Substitutions in a nanobody against Protein FAM136A-like

The target is Protein FAM136A-like from Mesangiospermae: MDHFAAAEEQLASQRLRQKLEEVNAAAQTNLAPVQDHVNYTLQKAYFKCAYECFDRSRRQDEITNCVENCSIPLSNVQQTFENEMAQFQVSYPVFM

Starting nanobody, numbered sequentially along the chain: EVQLVESGGGVVQPGGSLRLSCAASGFPLLLHIAYWYRQAAGIERELIASIMSRVNIKYVDSVKGRFTISRDNSENTMYLQMNSLRAEDTGLYYCASLDMFDSFRPNGPIYWGQGTLVTVSS

All structures and outcomes here are computed predictions, and no binding has been measured.

1. Problem: What do Tyr35 to Val and Arg54 to Leu do to the starting binder, the first reference? Solution: Predicted binding is weaker, so the reference stays. Tyr35 only grazes target Val94, but Arg54 forms a salt bridge with target Glu68 and hydrogen bonds with Asn65 and Asn69. Leucine's side chain can make neither, a plausible cost, although the candidate cannot be placed reliably.

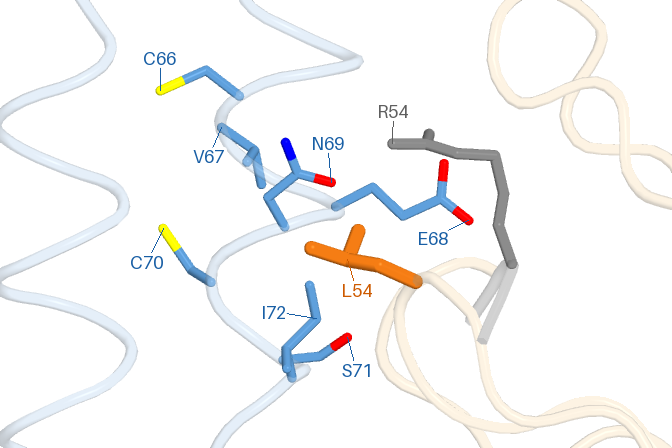
Arg54 to Leu is overlaid on the reference pose near target Glu68 and Asn69, with the old side chain gray, the new orange and target residues blue. Throughout, dashed lines are the polar contacts of just the one model drawn; the text goes by what most predictions agree on, which may be fewer bonds.

2. Problem: How do Leu30 to Ile, Arg54 to Lys and Arg105 to Tyr fare? Solution: They are expected to enhance affinity and are carried forward. The binder shifts, and Ile30 rests against target Val67 and Glu68, where leucine made little contact. Lys54 keeps the hydrogen bonds to target Asn65 and Asn69 without the salt bridge. Tyr105 replaces a salt bridge to target Asp36 with a hydrogen bond and adds packing against Gln35. The added packing may outweigh the lost charge pairs.

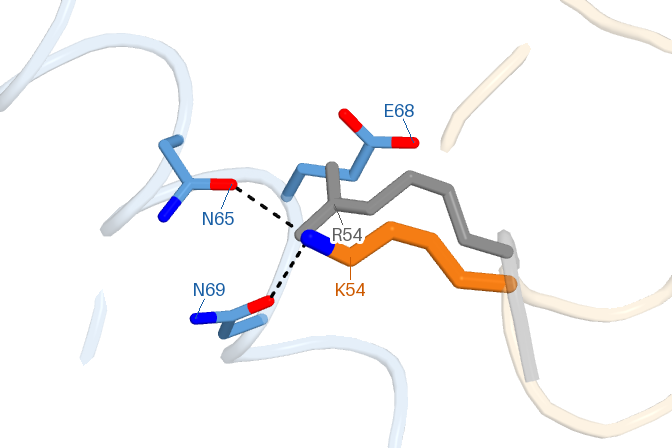
Arg54 to Lys is shown with target Asn65, Glu68 and Asn69.

3. Problem: What follows from Met52 to Tyr with Phe104 to Asn? Solution: The candidate is predicted to bind far worse and is dropped. Its placement is uncertain. In the reference, Met52 meets target Ser75 and Gln78, while Phe104 lies among target Val38, Leu42, Val77 and Phe81. Small, polar asparagine probably suits that hydrophobic patch poorly.

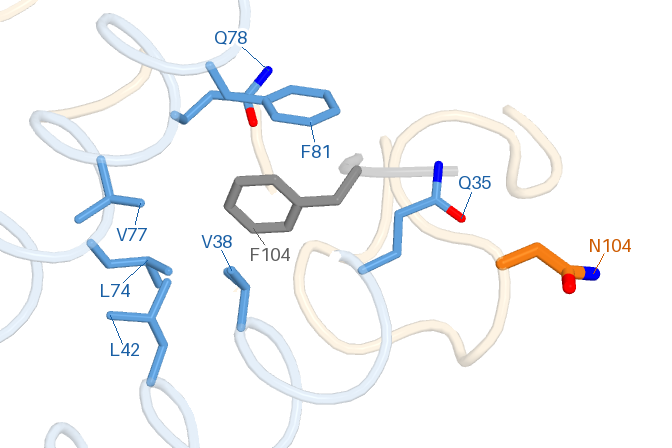
Phe104 to Asn is overlaid near target Leu42, Val77 and Phe81.

4. Problem: What is the effect of Ser53 to Asn and Met100 to Ile? Solution: Predicted binding is stronger, making this the reference. Asn53 in CDR2 retains serine's contacts with target Ile72 and Ser75 and adds hydrogen bonds to the side chain and backbone of Ser71. Ile100, like methionine, meets target Leu74. The amide's longer reach may help, though neither substitution is tested alone.

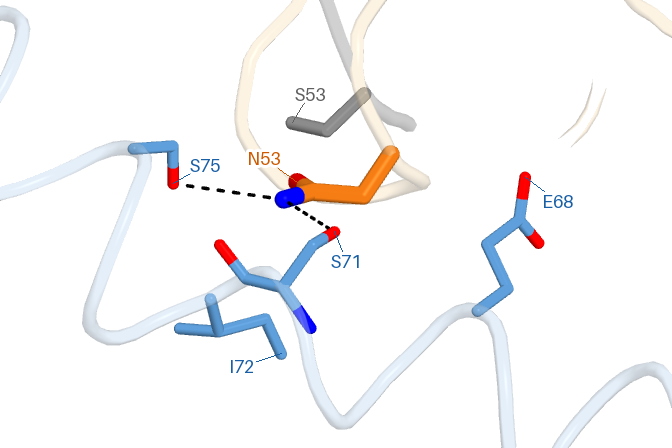
Ser53 to Asn appears beside target Ser71, Ile72 and Ser75.

5. Problem: What happens with Lys58 to Ser, Phe101 to Tyr and Phe104 to Ser? Solution: They are expected to reduce affinity greatly, and none is kept. The binder sits differently, with Tyr101 against target Phe47, Lys48 and Tyr51. Neither serine holds a steady contact, so Lys58's salt bridge to target Glu82 and Phe104's hydrophobic packing both disappear.

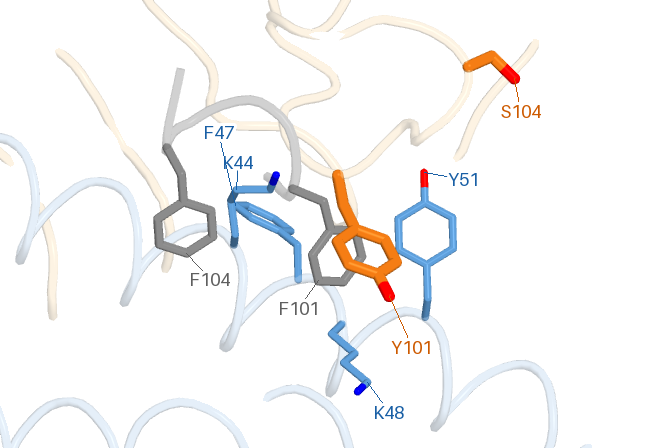
Phe101 to Tyr and Phe104 to Ser are overlaid with target Phe47, Lys48 and Tyr51.

6. Problem: What does Ser103 to Glu do alone? Solution: It is predicted to diminish binding sharply and is discarded. Ser103 in CDR3 only brushes target Gln78, while glutamate finds no lasting partner and the binder adopts another pose. So small a lost contact does not explain the result, though a charge may be hard to accommodate here.

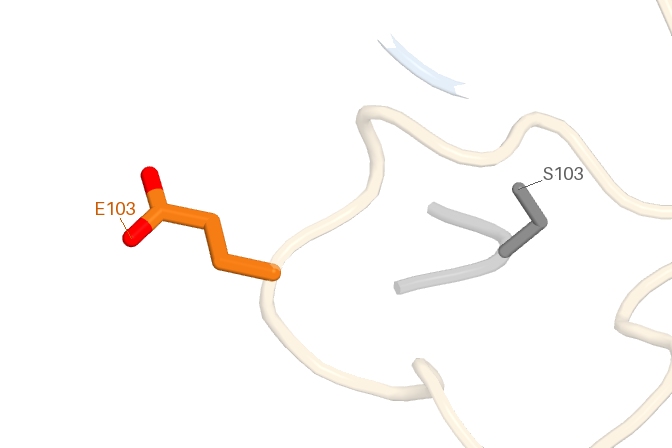
Ser103 to Glu is shown with the two binders overlaid.

7. Problem: How do Asn53 to Ser, Phe101 to His and Pro106 to Glu compare with the reference? Solution: Predicted binding is much weaker, and the reference stands. In an altered pose, position 53 loses its hydrogen bonds, and position 106 leaves target Gln28. His101 meets target Tyr51 instead of Gln43, Tyr46, Phe47 and Leu74, a largely nonpolar patch that probably prefers phenylalanine.

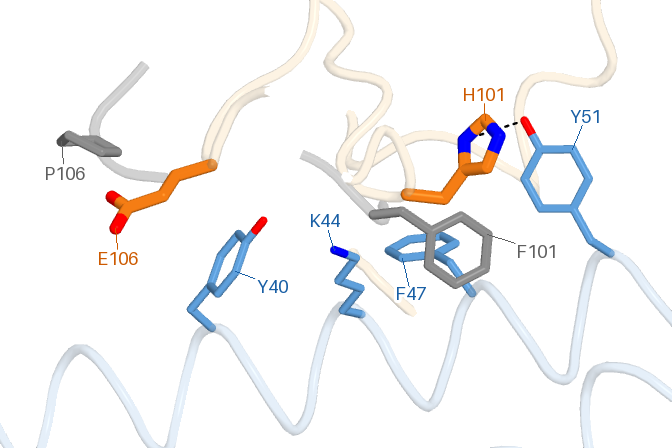
Phe101 to His and Pro106 to Glu are overlaid with target Tyr40, Phe47 and Tyr51.

8. Problem: What comes of Lys54 to Phe, Ile100 to Leu and Ser103 to Asn? Solution: Expected affinity falls steeply, so all are set aside. No dependable pose emerges, leaving the cause unclear. One possibility is that phenylalanine is a poorer neighbor than lysine for the target's acidic Glu68.

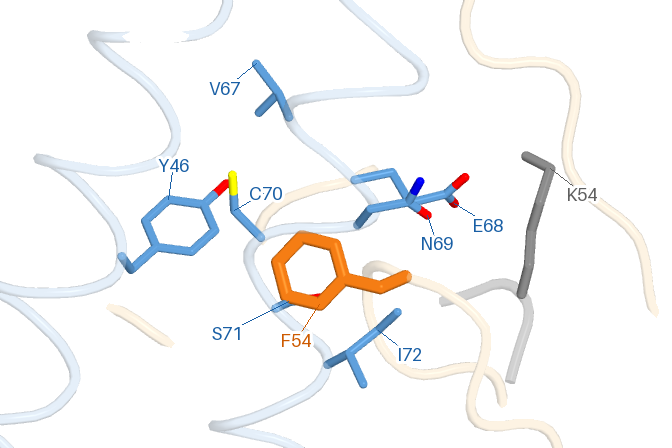
Lys54 to Phe is overlaid near target Glu68 and Asn69.

9. Problem: How does Ser103 to Leu fare? Solution: Predicted binding is about the same, and serine stays. Leucine reaches target Leu74, but binder Phe104 loses contact with target Leu42 and Gln78, and binder Met52 also leaves that glutamine. Gains and losses may cancel.

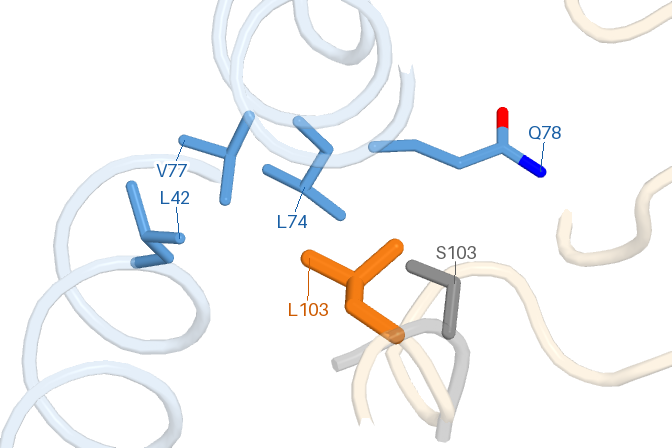
Ser103 to Leu appears with target Leu42, Leu74 and Gln78.

10. Problem: What do Leu31 to His and Asn53 to Ala do together? Solution: They are predicted to diminish binding and are not retained. His31 still lies against target Tyr46. Ala53 touches target Ser71 and Ile72, but its methyl group cannot hydrogen-bond to Ser71 or Ser75, a likely part of the cost.

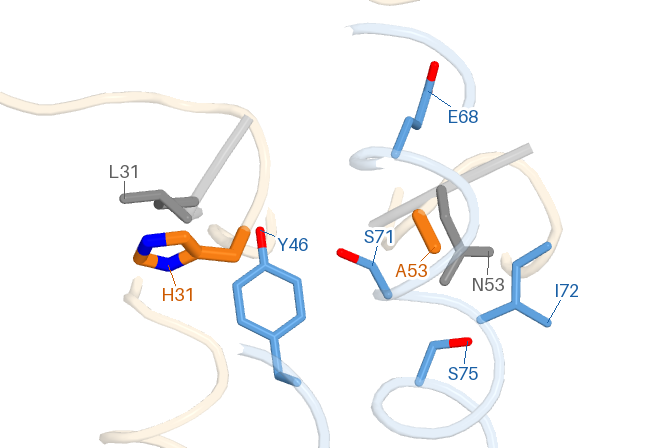
Asn53 to Ala and Leu31 to His appear with target Tyr46, Ser71 and Ser75.

11. Problem: What results from Asn53 to Asp with Lys58 to Tyr? Solution: This candidate is predicted to bind much worse and is dropped. Asp53 keeps the hydrogen bond to target Ser75 but loses those to Ser71, and Tyr58 gives up lysine's bonds to target Gln79 and Glu82. Both substitutions make the binder more negative, which may be unfavorable facing target Glu68 and Glu82.

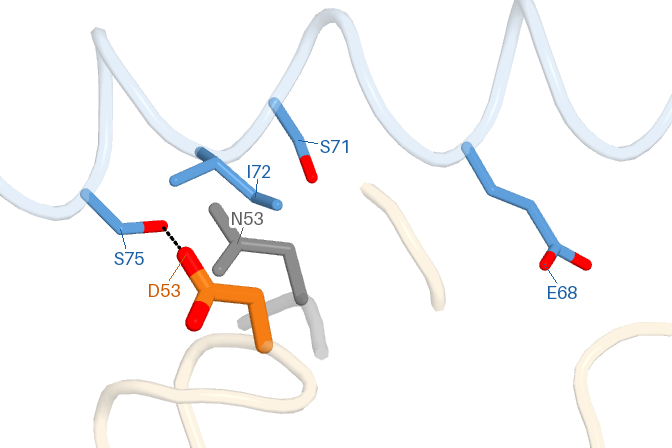
Asn53 to Asp is drawn with target Glu68, Ser71 and Ser75.

12. Problem: What about Leu31 to Met, Met52 to Asn and Tyr105 to His? Solution: The set is expected to reduce affinity, leaving the reference unchanged. Met31 adds contact with target Phe47, but Asn52 trades packing along target Leu74, Ser75 and Gln78 for a hydrogen bond to Gln78. His105 only skims target Asp36 and Asn39, which tyrosine engages. Lost packing may dominate.

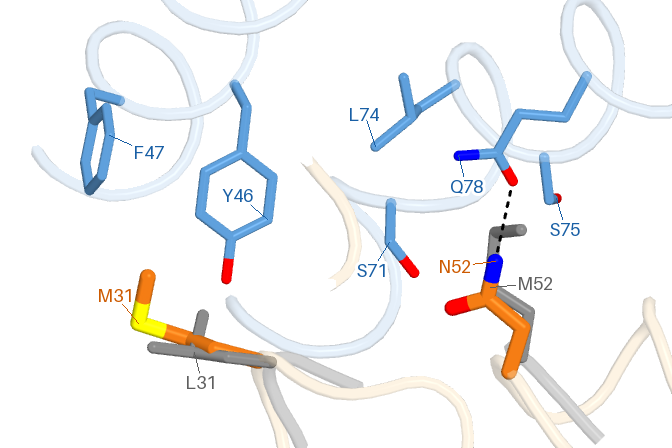
Met52 to Asn and Leu31 to Met appear with target Tyr46, Phe47, Leu74 and Gln78.

13. Problem: What does Met52 to Phe do alone? Solution: It is predicted to boost binding and joins the reference. The ring keeps methionine's contacts with target Leu74, Ser75 and Gln78 and extends to Ser71. A broad, rigid side chain probably covers this stretch of helix more fully.

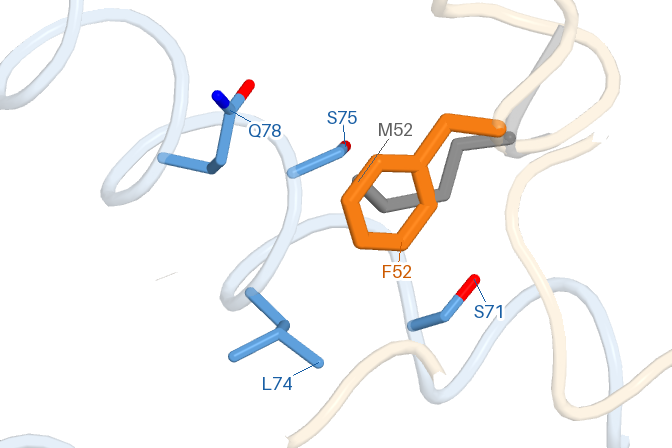
Met52 to Phe is shown beside target Ser71, Leu74, Ser75 and Gln78.

14. Problem: What is the effect of Tyr105 to Arg? Solution: Predicted binding is weaker, so tyrosine stays. Tyrosine lies against target Gln35 and Asn39 and hydrogen-bonds to Asp36, whereas arginine hardly reaches Asp36. Some binder contacts with target Pro93, Val94 and Met96 also vanish. A hydroxyl-bearing ring seems more useful here than a positive charge.

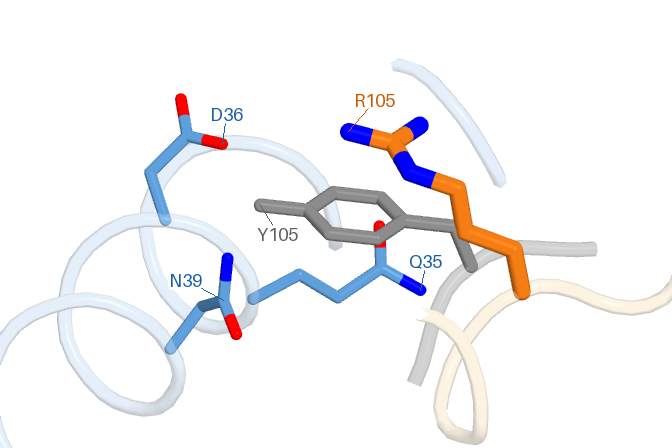
Tyr105 to Arg appears with target Gln35, Asp36 and Asn39.

15. Problem: How does Ile110 to Leu compare? Solution: Expected affinity is essentially unchanged, and isoleucine remains. Both isomers contact target Val94, suggesting that either hydrophobic shape serves.

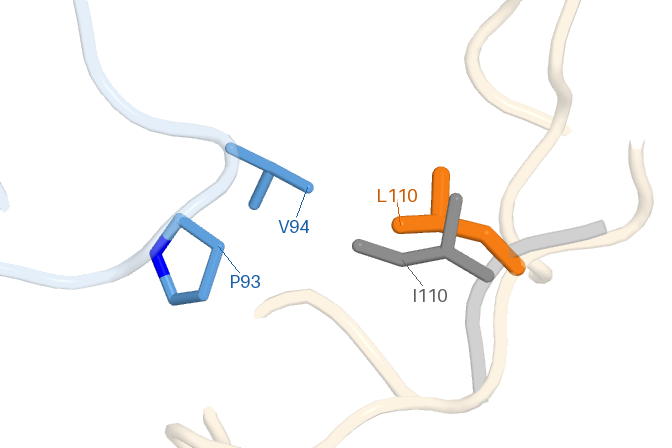
Ile110 to Leu is drawn beside target Pro93 and Val94.

16. Problem: What follows from Asn53 to Tyr and Lys58 to Glu? Solution: Predicted binding is far weaker, and neither is kept. The candidate has no reliable placement. Judging from the reference, tyrosine may disrupt the hydrogen bonds to target Ser71 and Ser75, while glutamate may repel target Glu82.

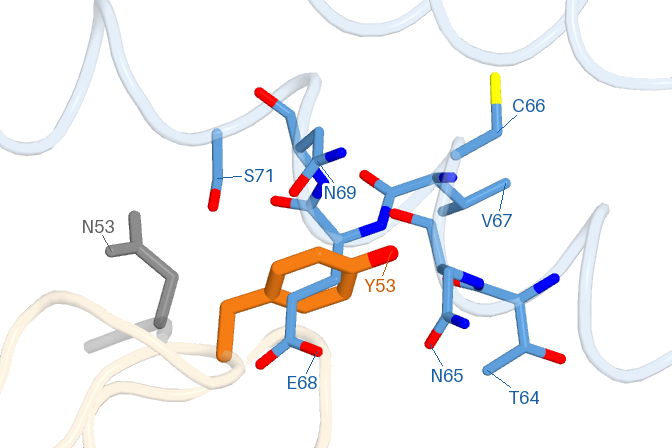
Asn53 to Tyr is overlaid near target Glu68 and Ser71.

17. Problem: What happens with Phe101 to Arg? Solution: It is expected to reduce affinity greatly and is discarded. Arginine still contacts target Gln43 and Phe47 but loses Tyr46 and Leu74. Binder Tyr35, Tyr37 and Leu47 also lose contacts with the target's tail. A flexible, charged chain appears to be a poor replacement for the ring on this hydrophobic surface.

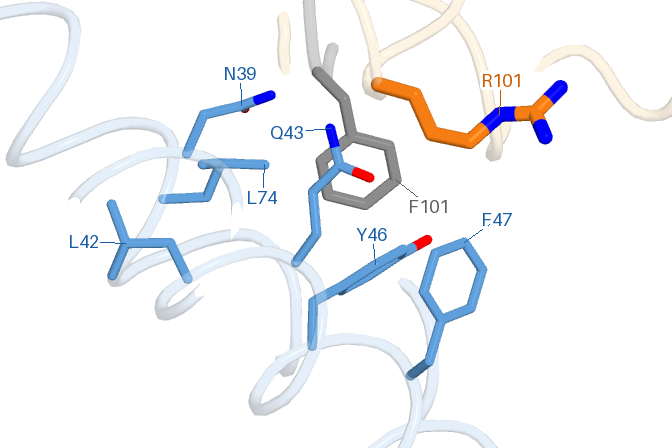
Phe101 to Arg appears with target Gln43, Tyr46, Phe47 and Leu74.

The best design is candidate 13, carrying Ile30, Phe52, Asn53, Lys54, Ile100 and Tyr105. It is predicted to bind far better than the start, with moderate confidence in its modelled interface.

Final sequence: EVQLVESGGGVVQPGGSLRLSCAASGFPLILHIAYWYRQAAGIERELIASIFNKVNIKYVDSVKGRFTISRDNSENTMYLQMNSLRAEDTGLYYCASLDIFDSFYPNGPIYWGQGTLVTVSS

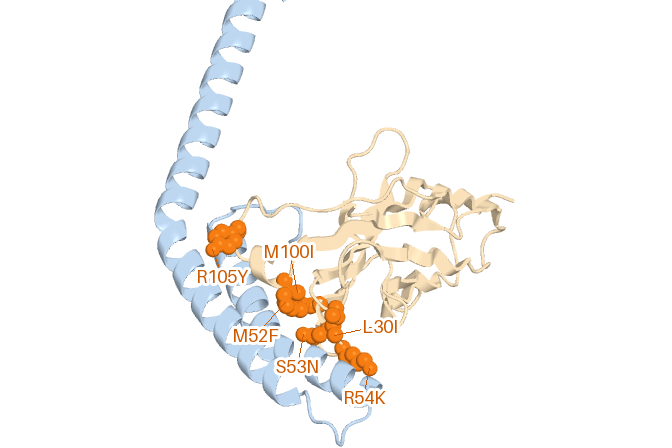
The final complex shows the target in pale blue and the binder in pale orange, with side chains that differ from the start as orange spheres.

The predictions favor a binder that lays aromatic rings on the target's helices: Phe101 against target Tyr46, Phe47 and Leu74, Phe52 along target Ser71 to Gln78, and Tyr105 beside target Gln35 and Asp36. Single substitutions support each of these. Combined substitutions also suggest keeping Phe104 against target Leu42, Val77 and Phe81, a neutral amide at 53 for target Ser71 and Ser75, and positive side chains at 54 and 58 near target Glu68 and Glu82. Leucine is tolerated at binder positions 103 and 110. The predictions disfavor arginine at 101 or 105 and glutamate at 103 and, less certainly, small polar residues at 52 or 104 and acidic ones at 53 or 58.